# Nanobody designs against ribosomal protein bL21

The target was large ribosomal subunit protein bL21 from the Patescibacteria group.

Target sequence: MTKFAVIGTGGKQYLVKEGDVVVVDNLGLEKGAKVSFDTLAVFEDQGKNLEIGRPLLQDKTKGELIENLKGDKIRVGRFKSKVRYRKVRGYRHQLSKVRIIEI

Starting nanobody, numbered sequentially along the chain: QVQLVESGGGLVQAGGSLRLSCAASGSISNIIFMGWYRQAPGKERELVAAIRDDGKTNYADSVKGRFTISRDNAKNTVYLQMNSLKPEDTAVYYCNFWKLIGGGLSRELDNYWGKGTPVTVSS

This is the structural model for those sequences.
């Protein structure tokens, strides 16, 4: 029986399951740190157990930080310029890879 | 942008019935959850019922046996059949959809709320 959760972090929400490795916005933690995620829902793939928070469920989803990393470069530009030159700085989103250890 | 539109609310006497509908505007896919919440004046918003994409349901204890949630995946529409209504069911009812937008390791969801439809149950 596989448990799933909807978690919140960094203003975003994610669908995760026990044992998943997921990439989220940077958590500011070191490798091996334990993380508790805000949890909006928990359910099972084969059961009738569906819990939904009001707004959050307490202490439901725990993970372990695997590594911090940067995402692919994305373009960050100023759109209003009409001149022949447009300065675009490379930006790499700060991310954290996390293993979901308990739901 | 997807918008959720509720309908079917109104004024009803205790013991009566209402059927709420909520449809997504625009093209939307991969909706994992559809649900109904309610908020009475001065209270926190609470879950009424939820239904997964596989049809499994969850109900608040206060509505079990009286309310039935269902969904039409082809129309991206969720329904709430409310029977044996009580004055305690008076609230603004909101529909809520969760859509999976991320692939691979990015399992990001979008969360959509309707604007609410008022339900008043008079004694």
């Amino acid at each position: 029986m596989t448990k799933f959760a909807v978690i919140g972090t960094g203003g975003k929400q994610y669908l995760v399951k026990e044992g998943d490795v997921v990439v989220v916005d940077n958590l500011g933690l070191e490798k091996g740190a334990k993380v508790s995620f805000d949890t909006l829902a928990v359910f099972e793939d084969q059961g009738k157990n569906l819990e939904i928070g009001r707004p959050l469920l307490q202490d439901k989803t725990k993970g372990e930080l695997i590594e911090n990393l940067k995402g692919d470069k994305i373009r960050v530009g100023r759109f209003k310029s009409k001149v022949r030159y447009r300065k675009v700085r490379g930006y790499r989103h700060q991310l954290s890879k996390v293993r979901i250890i308990e739901i | 942008q997807v918008q959720l539109v509720e309908s079917g609310g109104g004024l009803v006497q205790a013991g009566g019935s209402l059927r709420l509908s909520c449809a997504a505007s625009g093209s939307i896919s991969n909706i994992i959850f559809m649900g109904w919440y309610r908020q009475a004046p001065g209270k926190e918003r609470e879950l009424v019922a939820a239904i997964r994409d596989d049809g499994k349901t969850n109900y608040a204890d206060s509505v079990k046996g009286r309310f039935t949630i269902s969904r039409d995946n082809a129309k991206n529409t969720v329904y709430l059949q409310m029977n044996s209504l009580k004055p305690e069911d008076t609230a603004v009812y909101y529909c809520n959809f969760w859509k999976l937008i991320g692939g691979g390791l990015s399992r990001e969801l979008d969360n959509y709320w309707g604007k609410g439809t008022p339900v008043t149950v008079s004694s």

All structures and binding effects described here were computed, not measured.

## The CDR loops and the target's strands

Design 1 combined Phe33Tyr (CDR1), Asp54Leu (CDR2) and Leu109Phe (CDR3), and ranked far worse than the starting nanobody. Binder Phe33 had rested on target Phe43 and Leu50, while Leu109 lay against target Val6 and Gln13 to Leu15. Asp54 had hardly any contact. No reliable pose emerged, so the cause remained open.

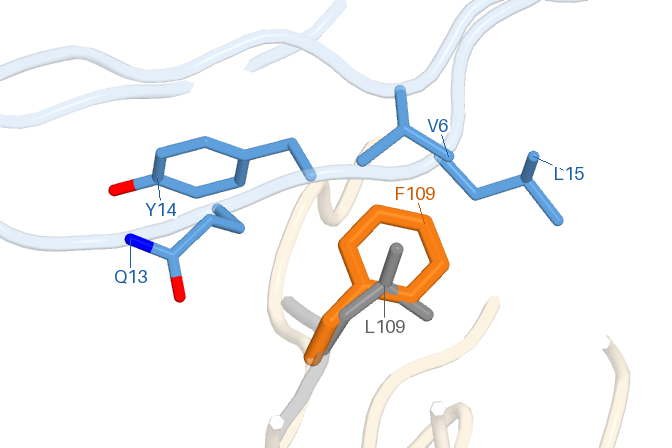
Leu109Phe overlaid on the earlier pose, with the old side chain gray, the new one orange, and target Val6, Gln13, Tyr14 and Leu15 blue. In every panel, a dashed line is a polar contact in that particular model; some don't hold up in repeat predictions, and the text doesn't count them.

With Ala50Ser (CDR2) and Asn111Lys (CDR3), predicted binding of design 2 was much weaker than at the start. Binder Ala50 had only grazed target Leu50 and Ile52, as Asn111 had target Gln13. Such light contacts did not explain why the complex could no longer be modelled with confidence.

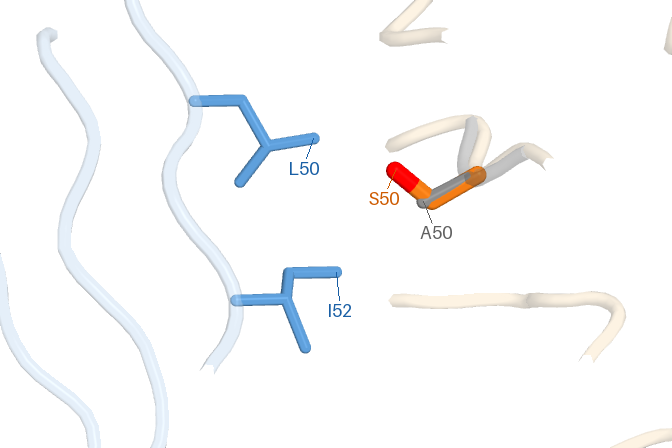
Ala50Ser overlaid on the earlier pose, near target Leu50 and Ile52.

Design 3, with Asn58Arg (CDR2) and Leu100Val (CDR3), ranked about level with the start. Arginine still leaned on target Leu50 but lacked the asparagine's hydrogen bond to its backbone. Binder residue 100 only brushed target Leu15 in either form.

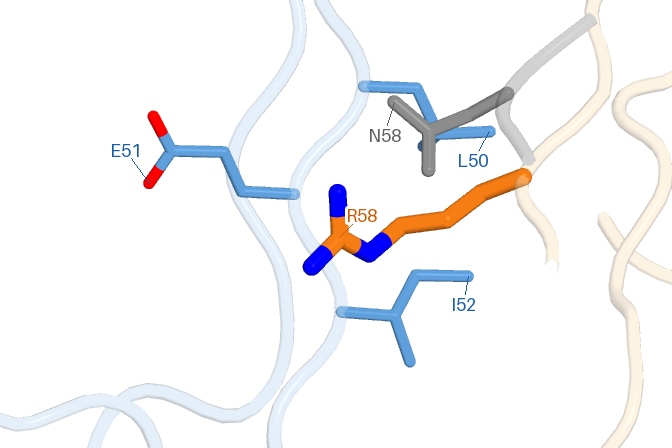
Asn58Arg beside target Leu50, Glu51 and Ile52.

Leu109Val alone, in design 4, was predicted to boost binding, and this design became the current lead. Valine gave up target Val6 but kept the backbone hydrogen bond with target Gln13 and the packing along Gln13 to Leu15. Binder Ile32 and Phe33 also gained contact with target Phe43 and Ile52, respectively. Valine favors extended backbones, which may have suited pairing with this target strand.

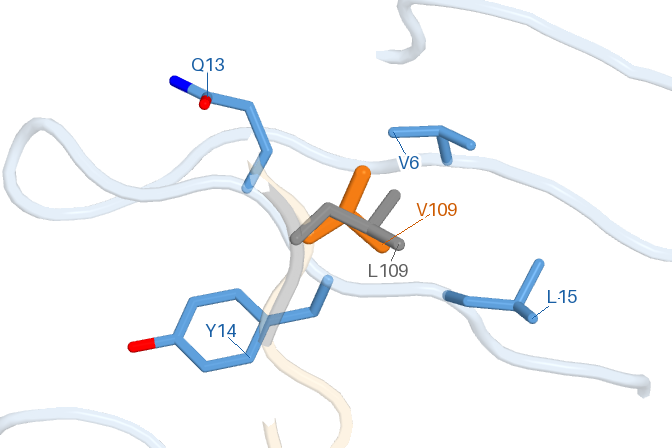
Leu109Val with target Val6, Gln13, Tyr14 and Leu15.

## Around target Phe43 and Leu50

The predicted effect of Phe33Ala, in design 5, was strongly negative. The binder's ring had spanned target Ala41, Phe43, Leu50 and Ile52, whereas alanine reached only Phe43. Binder Trp98 also lost target Leu40. The ring probably anchored the nanobody by covering this hydrophobic patch.

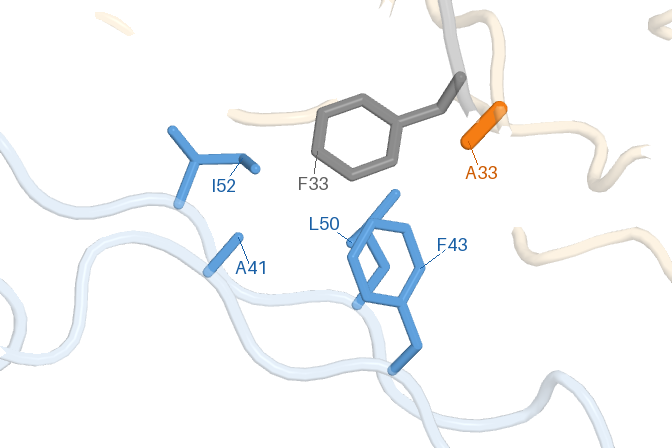
Phe33Ala with target Ala41, Phe43, Leu50 and Ile52.

Design 6 paired Asp54Ser with Lys56Val in CDR2 and ranked better, becoming the current lead. Binder Lys56 had lain against target Gly47, and valine met target Lys48 instead. Ser54 made no lasting contact. Either mutation might have helped by removing a like charge, the aspartate near target Asp45 or the lysine near target Lys48.

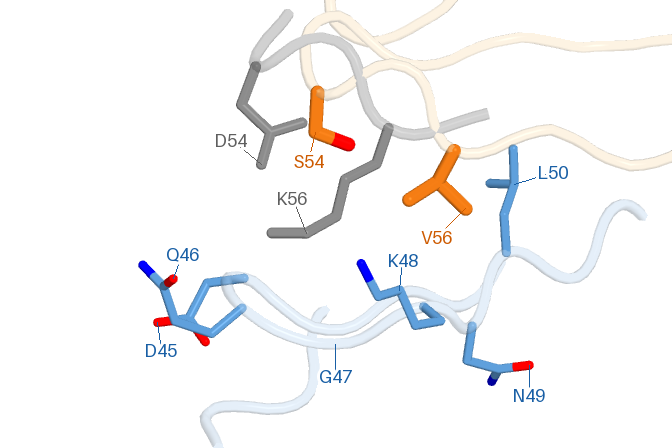
Lys56Val and Asp54Ser beside target Asp45 to Leu50.

Design 7 carried Leu105Gly, Arg107Glu and Val109Tyr, all in CDR3, and predicted binding was far weaker. The original residues had formed backbone hydrogen bonds with target Val23, Leu15 and Gln13, respectively. The variant had no dependable pose. A flexible glycine, a glutamate near target Asp20 or a bulky tyrosine could each have disturbed that pairing.

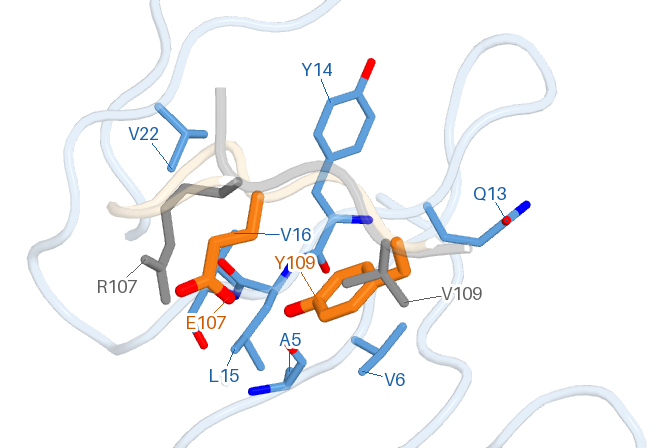
Val109Tyr and Arg107Glu overlaid on the earlier pose, near target Val6, Gln13 to Val16, and Val22.

Asn58Lys with Leu100Val had a positive predicted effect, making design 8 the current lead. Lysine kept the packing on target Leu50 without the backbone hydrogen bond, Val100 stayed on target Leu15, and binder Trp98 gained target Ala41. A positive charge may have suited nearby target Glu51, although arginine had brought no gain in design 3, on an earlier background.

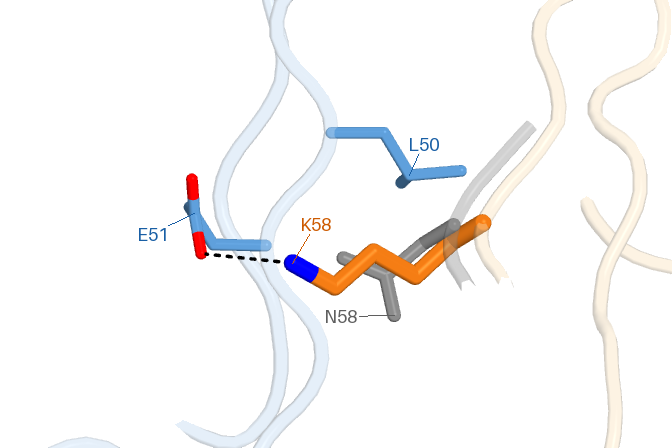
Asn58Lys beside target Leu50 and Glu51.

## The CDR3 loop and the CDR2 flank

Ser106Trp, the only mutation in design 9, was predicted to diminish binding. Serine had scarcely reached target Val23, and tryptophan pressed against both it and target Tyr14. However, neighboring binder Leu105 lost its backbone hydrogen bond with Val23, suggesting that the large ring displaced the loop without enough compensation.

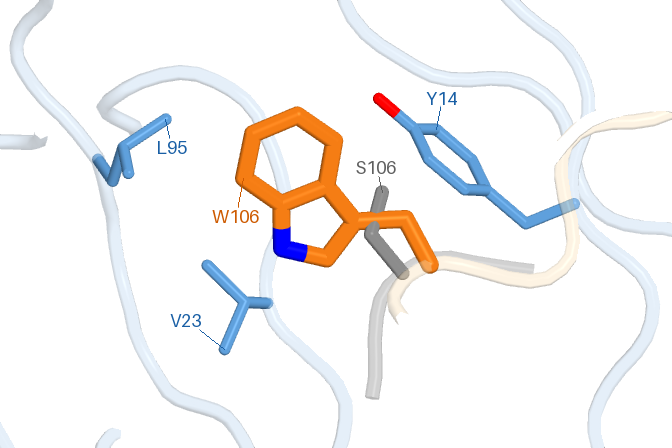
Ser106Trp among target Tyr14, Val23 and Leu95.

Design 10, carrying Lys58Arg and Val109Ala, ranked far below the current lead. Arginine added a hydrogen bond to the backbone of target Leu50. Alanine kept the backbone bond with target Gln13 but packed only against Tyr14, and binder Phe33, Trp98 and Leu105 each lost a contact. Too little side chain at 109 was a plausible cause, though it was not tested alone.

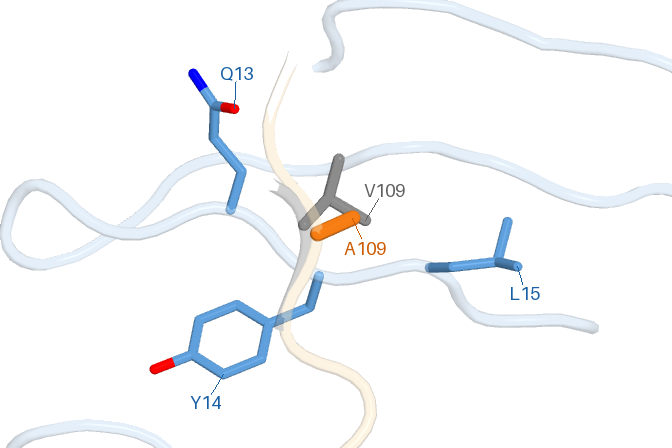
Val109Ala beside target Gln13, Tyr14 and Leu15.

Predicted binding was also much weaker for design 11, with Val56Thr and Asn111Gly. Threonine retained target Lys48 but lost valine's contact with target Leu50, and glycine gave up a faint contact with target Gln13. Binder Phe33 slipped off target Phe43 and Leu50. Either the added polarity or the looser backbone might have unsettled the hydrophobic packing.

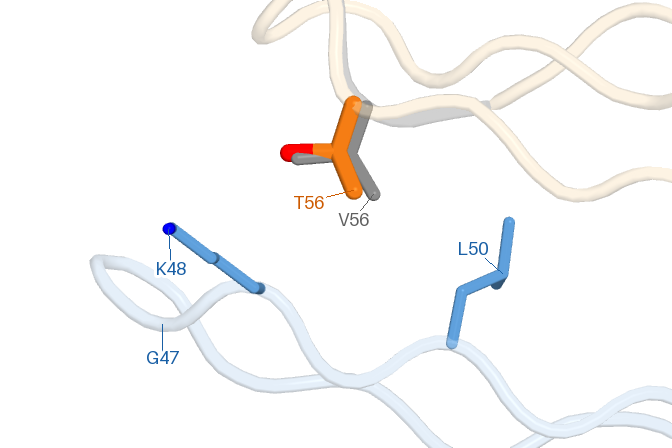
Val56Thr beside target Gly47, Lys48 and Leu50.

Val56Pro, Leu105Phe and Ser106Leu together made design 12 rank worse. Proline touched target Lys48 but not Leu50, and Leu106 remained barely in reach of target Val23. Phe105 lost both the packing and the backbone hydrogen bond with Val23, which may have loosened that end of CDR3.

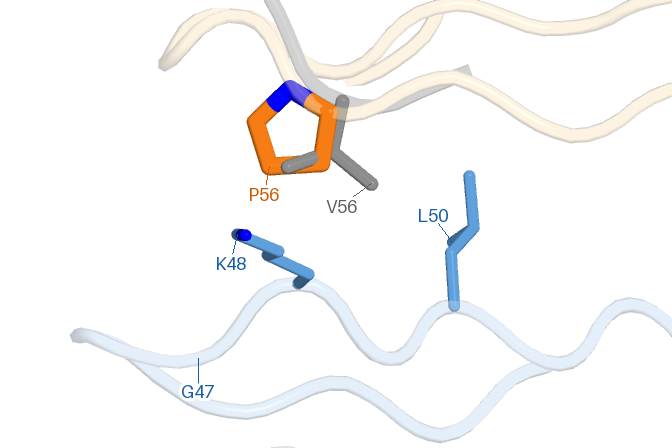
Val56Pro beside target Gly47, Lys48 and Leu50.

Design 13 brought in Ile32Leu (CDR1), Gly102Phe and Ser106Asn (both CDR3); predicted binding was stronger, and it became the current lead. Leu32 settled on target Phe43, while residue 102 had no stable contact before or after. Asn106 lay against target Tyr14 and Val22 and hydrogen-bonded to the Val23 backbone, perhaps replacing the bond that binder Leu105 lost. Binder Arg107 also gained a salt bridge with target Asp20. No single mutation could be credited.

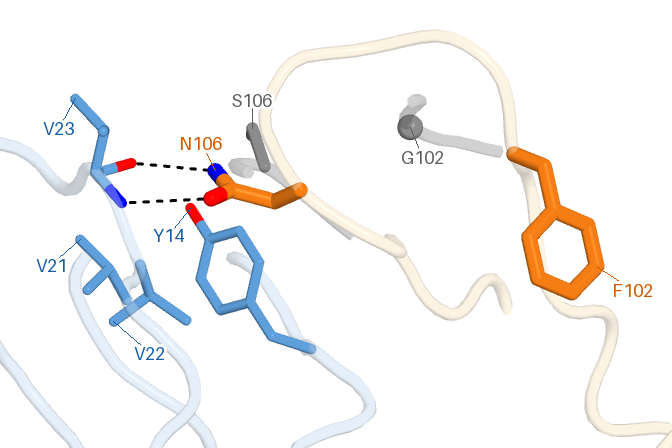
Ser106Asn and Gly102Phe, with target Tyr14, Val21, Val22 and Val23.

## Along target Gln13 to Asp20

For design 14, with Leu105Phe and Val109Leu, the predicted effect was negative. Phenylalanine kept the contact with target Val23. Leucine held target Val6 and Gln13 but lost Tyr14 and Leu15, and binder Asn111 lost a hydrogen bond to Gln13. This agreed with the preference for valine in design 4, although Phe105 may have contributed.

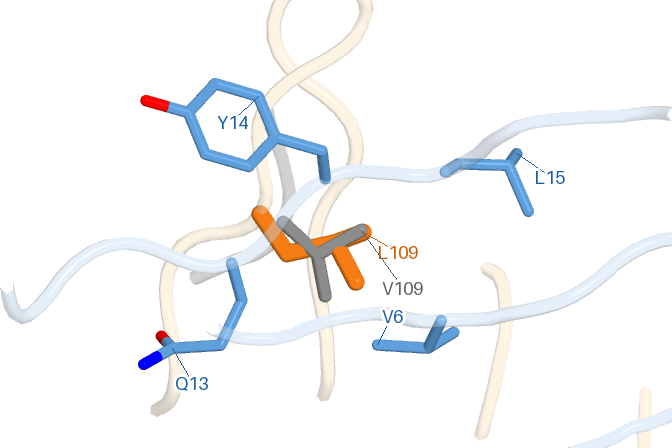
Val109Leu with target Val6, Gln13, Tyr14 and Leu15.

Arg107Tyr left predicted binding essentially unchanged in design 15, and the current lead stayed. Tyrosine preserved the backbone hydrogen bond with target Leu15. It removed the salt bridge with target Asp20, but also the like charge near target Lys17, so the two effects may have cancelled.

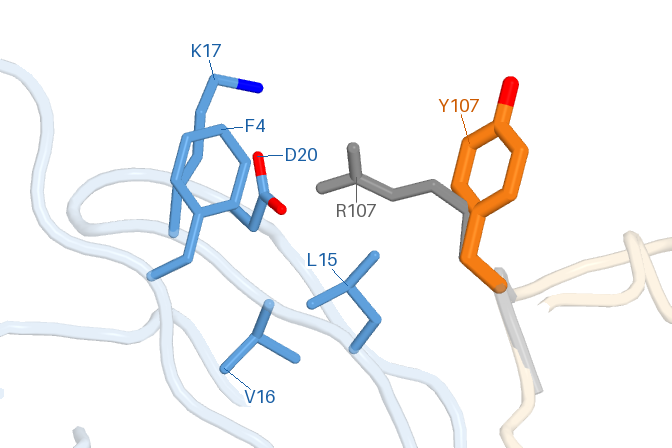
Arg107Tyr among target Phe4, Leu15, Val16, Lys17 and Asp20.

Arg107Leu with Val109Leu, in design 16, was predicted to diminish binding sharply. The pose shifted, leaving Leu107 without a lasting contact and Leu109 against target Phe43. The backbone hydrogen bonds with target Leu15 and Gln13 disappeared, as did a salt bridge between binder Lys58 and target Glu51. Losing the strand pairing probably mattered more than losing the arginine's charge.

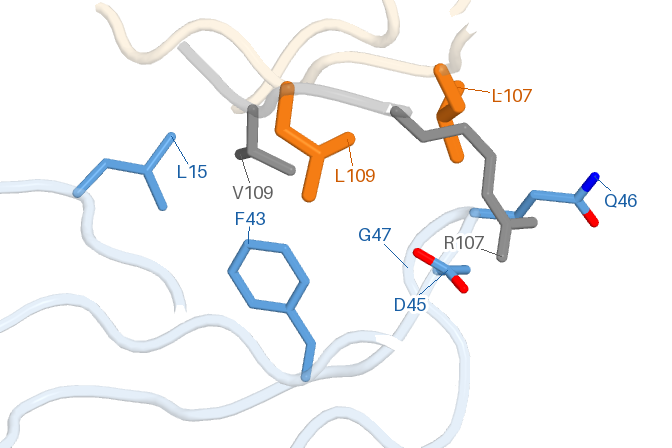
Arg107Leu and Val109Leu, with the old binder overlaid on the new pose, beside target Leu15, Phe43 and Asp45 to Gly47.

Design 17 joined Val56Pro to Arg107Tyr and ranked about the same as the current lead. Tyrosine again kept the backbone bond with target Leu15, while proline held target Lys48 and lost Leu50. Proline therefore seemed tolerated, which pointed to the CDR3 mutations as the likelier problem in design 12.

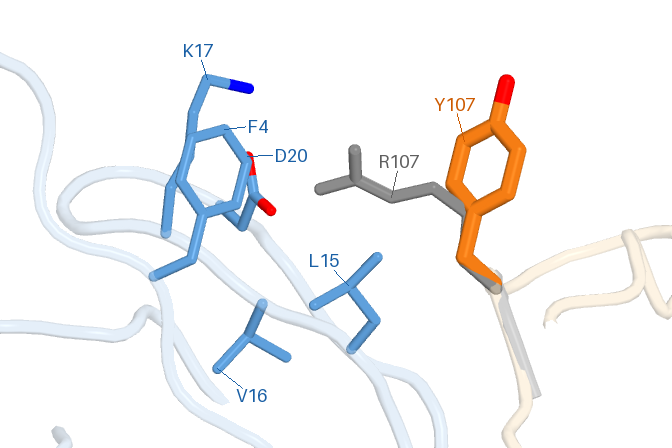
Arg107Tyr with target Phe4, Leu15, Val16, Lys17 and Asp20.

Phe33Tyr, Val56Tyr and Val100Trp gave design 18 weaker predicted binding. Tyr56 added contact with target Asn49 and a hydrogen bond to the Lys48 backbone, and Trp100 stayed on target Leu15. Tyr33, however, retained only target Ile52 from the hydrophobic patch. Its hydroxyl may have been hard to bury, or the other enlarged side chains may have pushed it away.

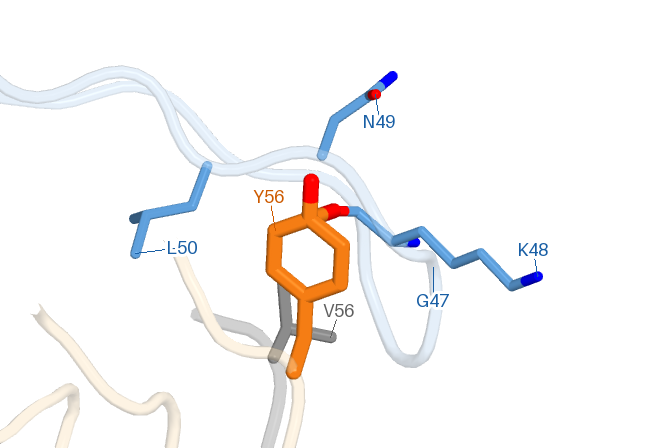
Val56Tyr beside target Gly47, Lys48, Asn49 and Leu50.

Design 19, with Arg52Leu (CDR2), Leu105Phe and Val109Ser, ranked far worse. Binder Arg52 had lain on target Phe43 and hydrogen-bonded to the Glu44 backbone, which a leucine side chain cannot do. Leu105 had touched target Val23, and serine offered little to replace valine's packing from target Gln13 to Leu15. With no trustworthy pose, these possibilities could not be separated.

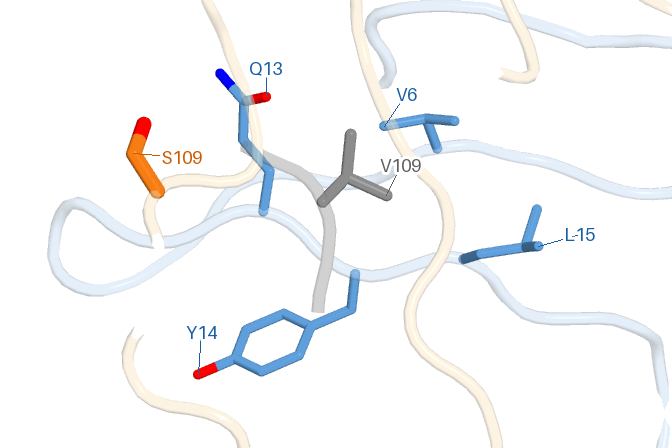
Val109Ser overlaid on the earlier pose, near target Val6, Gln13, Tyr14 and Leu15.

## The whole interface

Design 13 was the best overall, ranking far better than the start with a confidently predicted interface. It carried Ile32Leu, Asp54Ser, Lys56Val, Asn58Lys, Leu100Val, Gly102Phe, Ser106Asn and Leu109Val.

Its sequence: QVQLVESGGGLVQAGGSLRLSCAASGSISNILFMGWYRQAPGKERELVAAIRDSGVTKYADSVKGRFTISRDNAKNTVYLQMNSLKPEDTAVYYCNFWKVIFGGLNREVDNYWGKGTPVTVSS

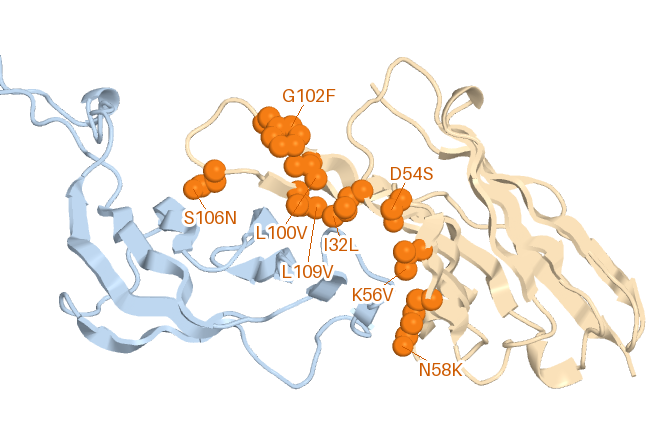
The final complex, with the target pale blue, the binder pale orange, and side chains that differ from the start as orange spheres.

The predictions favored a binder that covered the target's hydrophobic patch and paired CDR3 with its Gln13 to Leu15 strand. Phenylalanine at binder position 33 covered the patch, supported by Leu32, framework Leu47, Arg52 and Trp98. On the strand, valine was preferred at 109, while 107 accepted arginine or tyrosine with its backbone hydrogen bond intact.

At the edges, the best design had a compact nonpolar residue at binder position 56, Lys58 paired with target Glu51, and Asn106 and Asn111 hydrogen-bonded to target Val23 and Gln13, although none of these was tested alone.

The predictions argued against alanine at binder position 33 and tryptophan at 106. Less directly, since other mutations were present, they disfavored tyrosine at 33, phenylalanine at 105, replacing Asn111, and aromatic or very small residues at 109.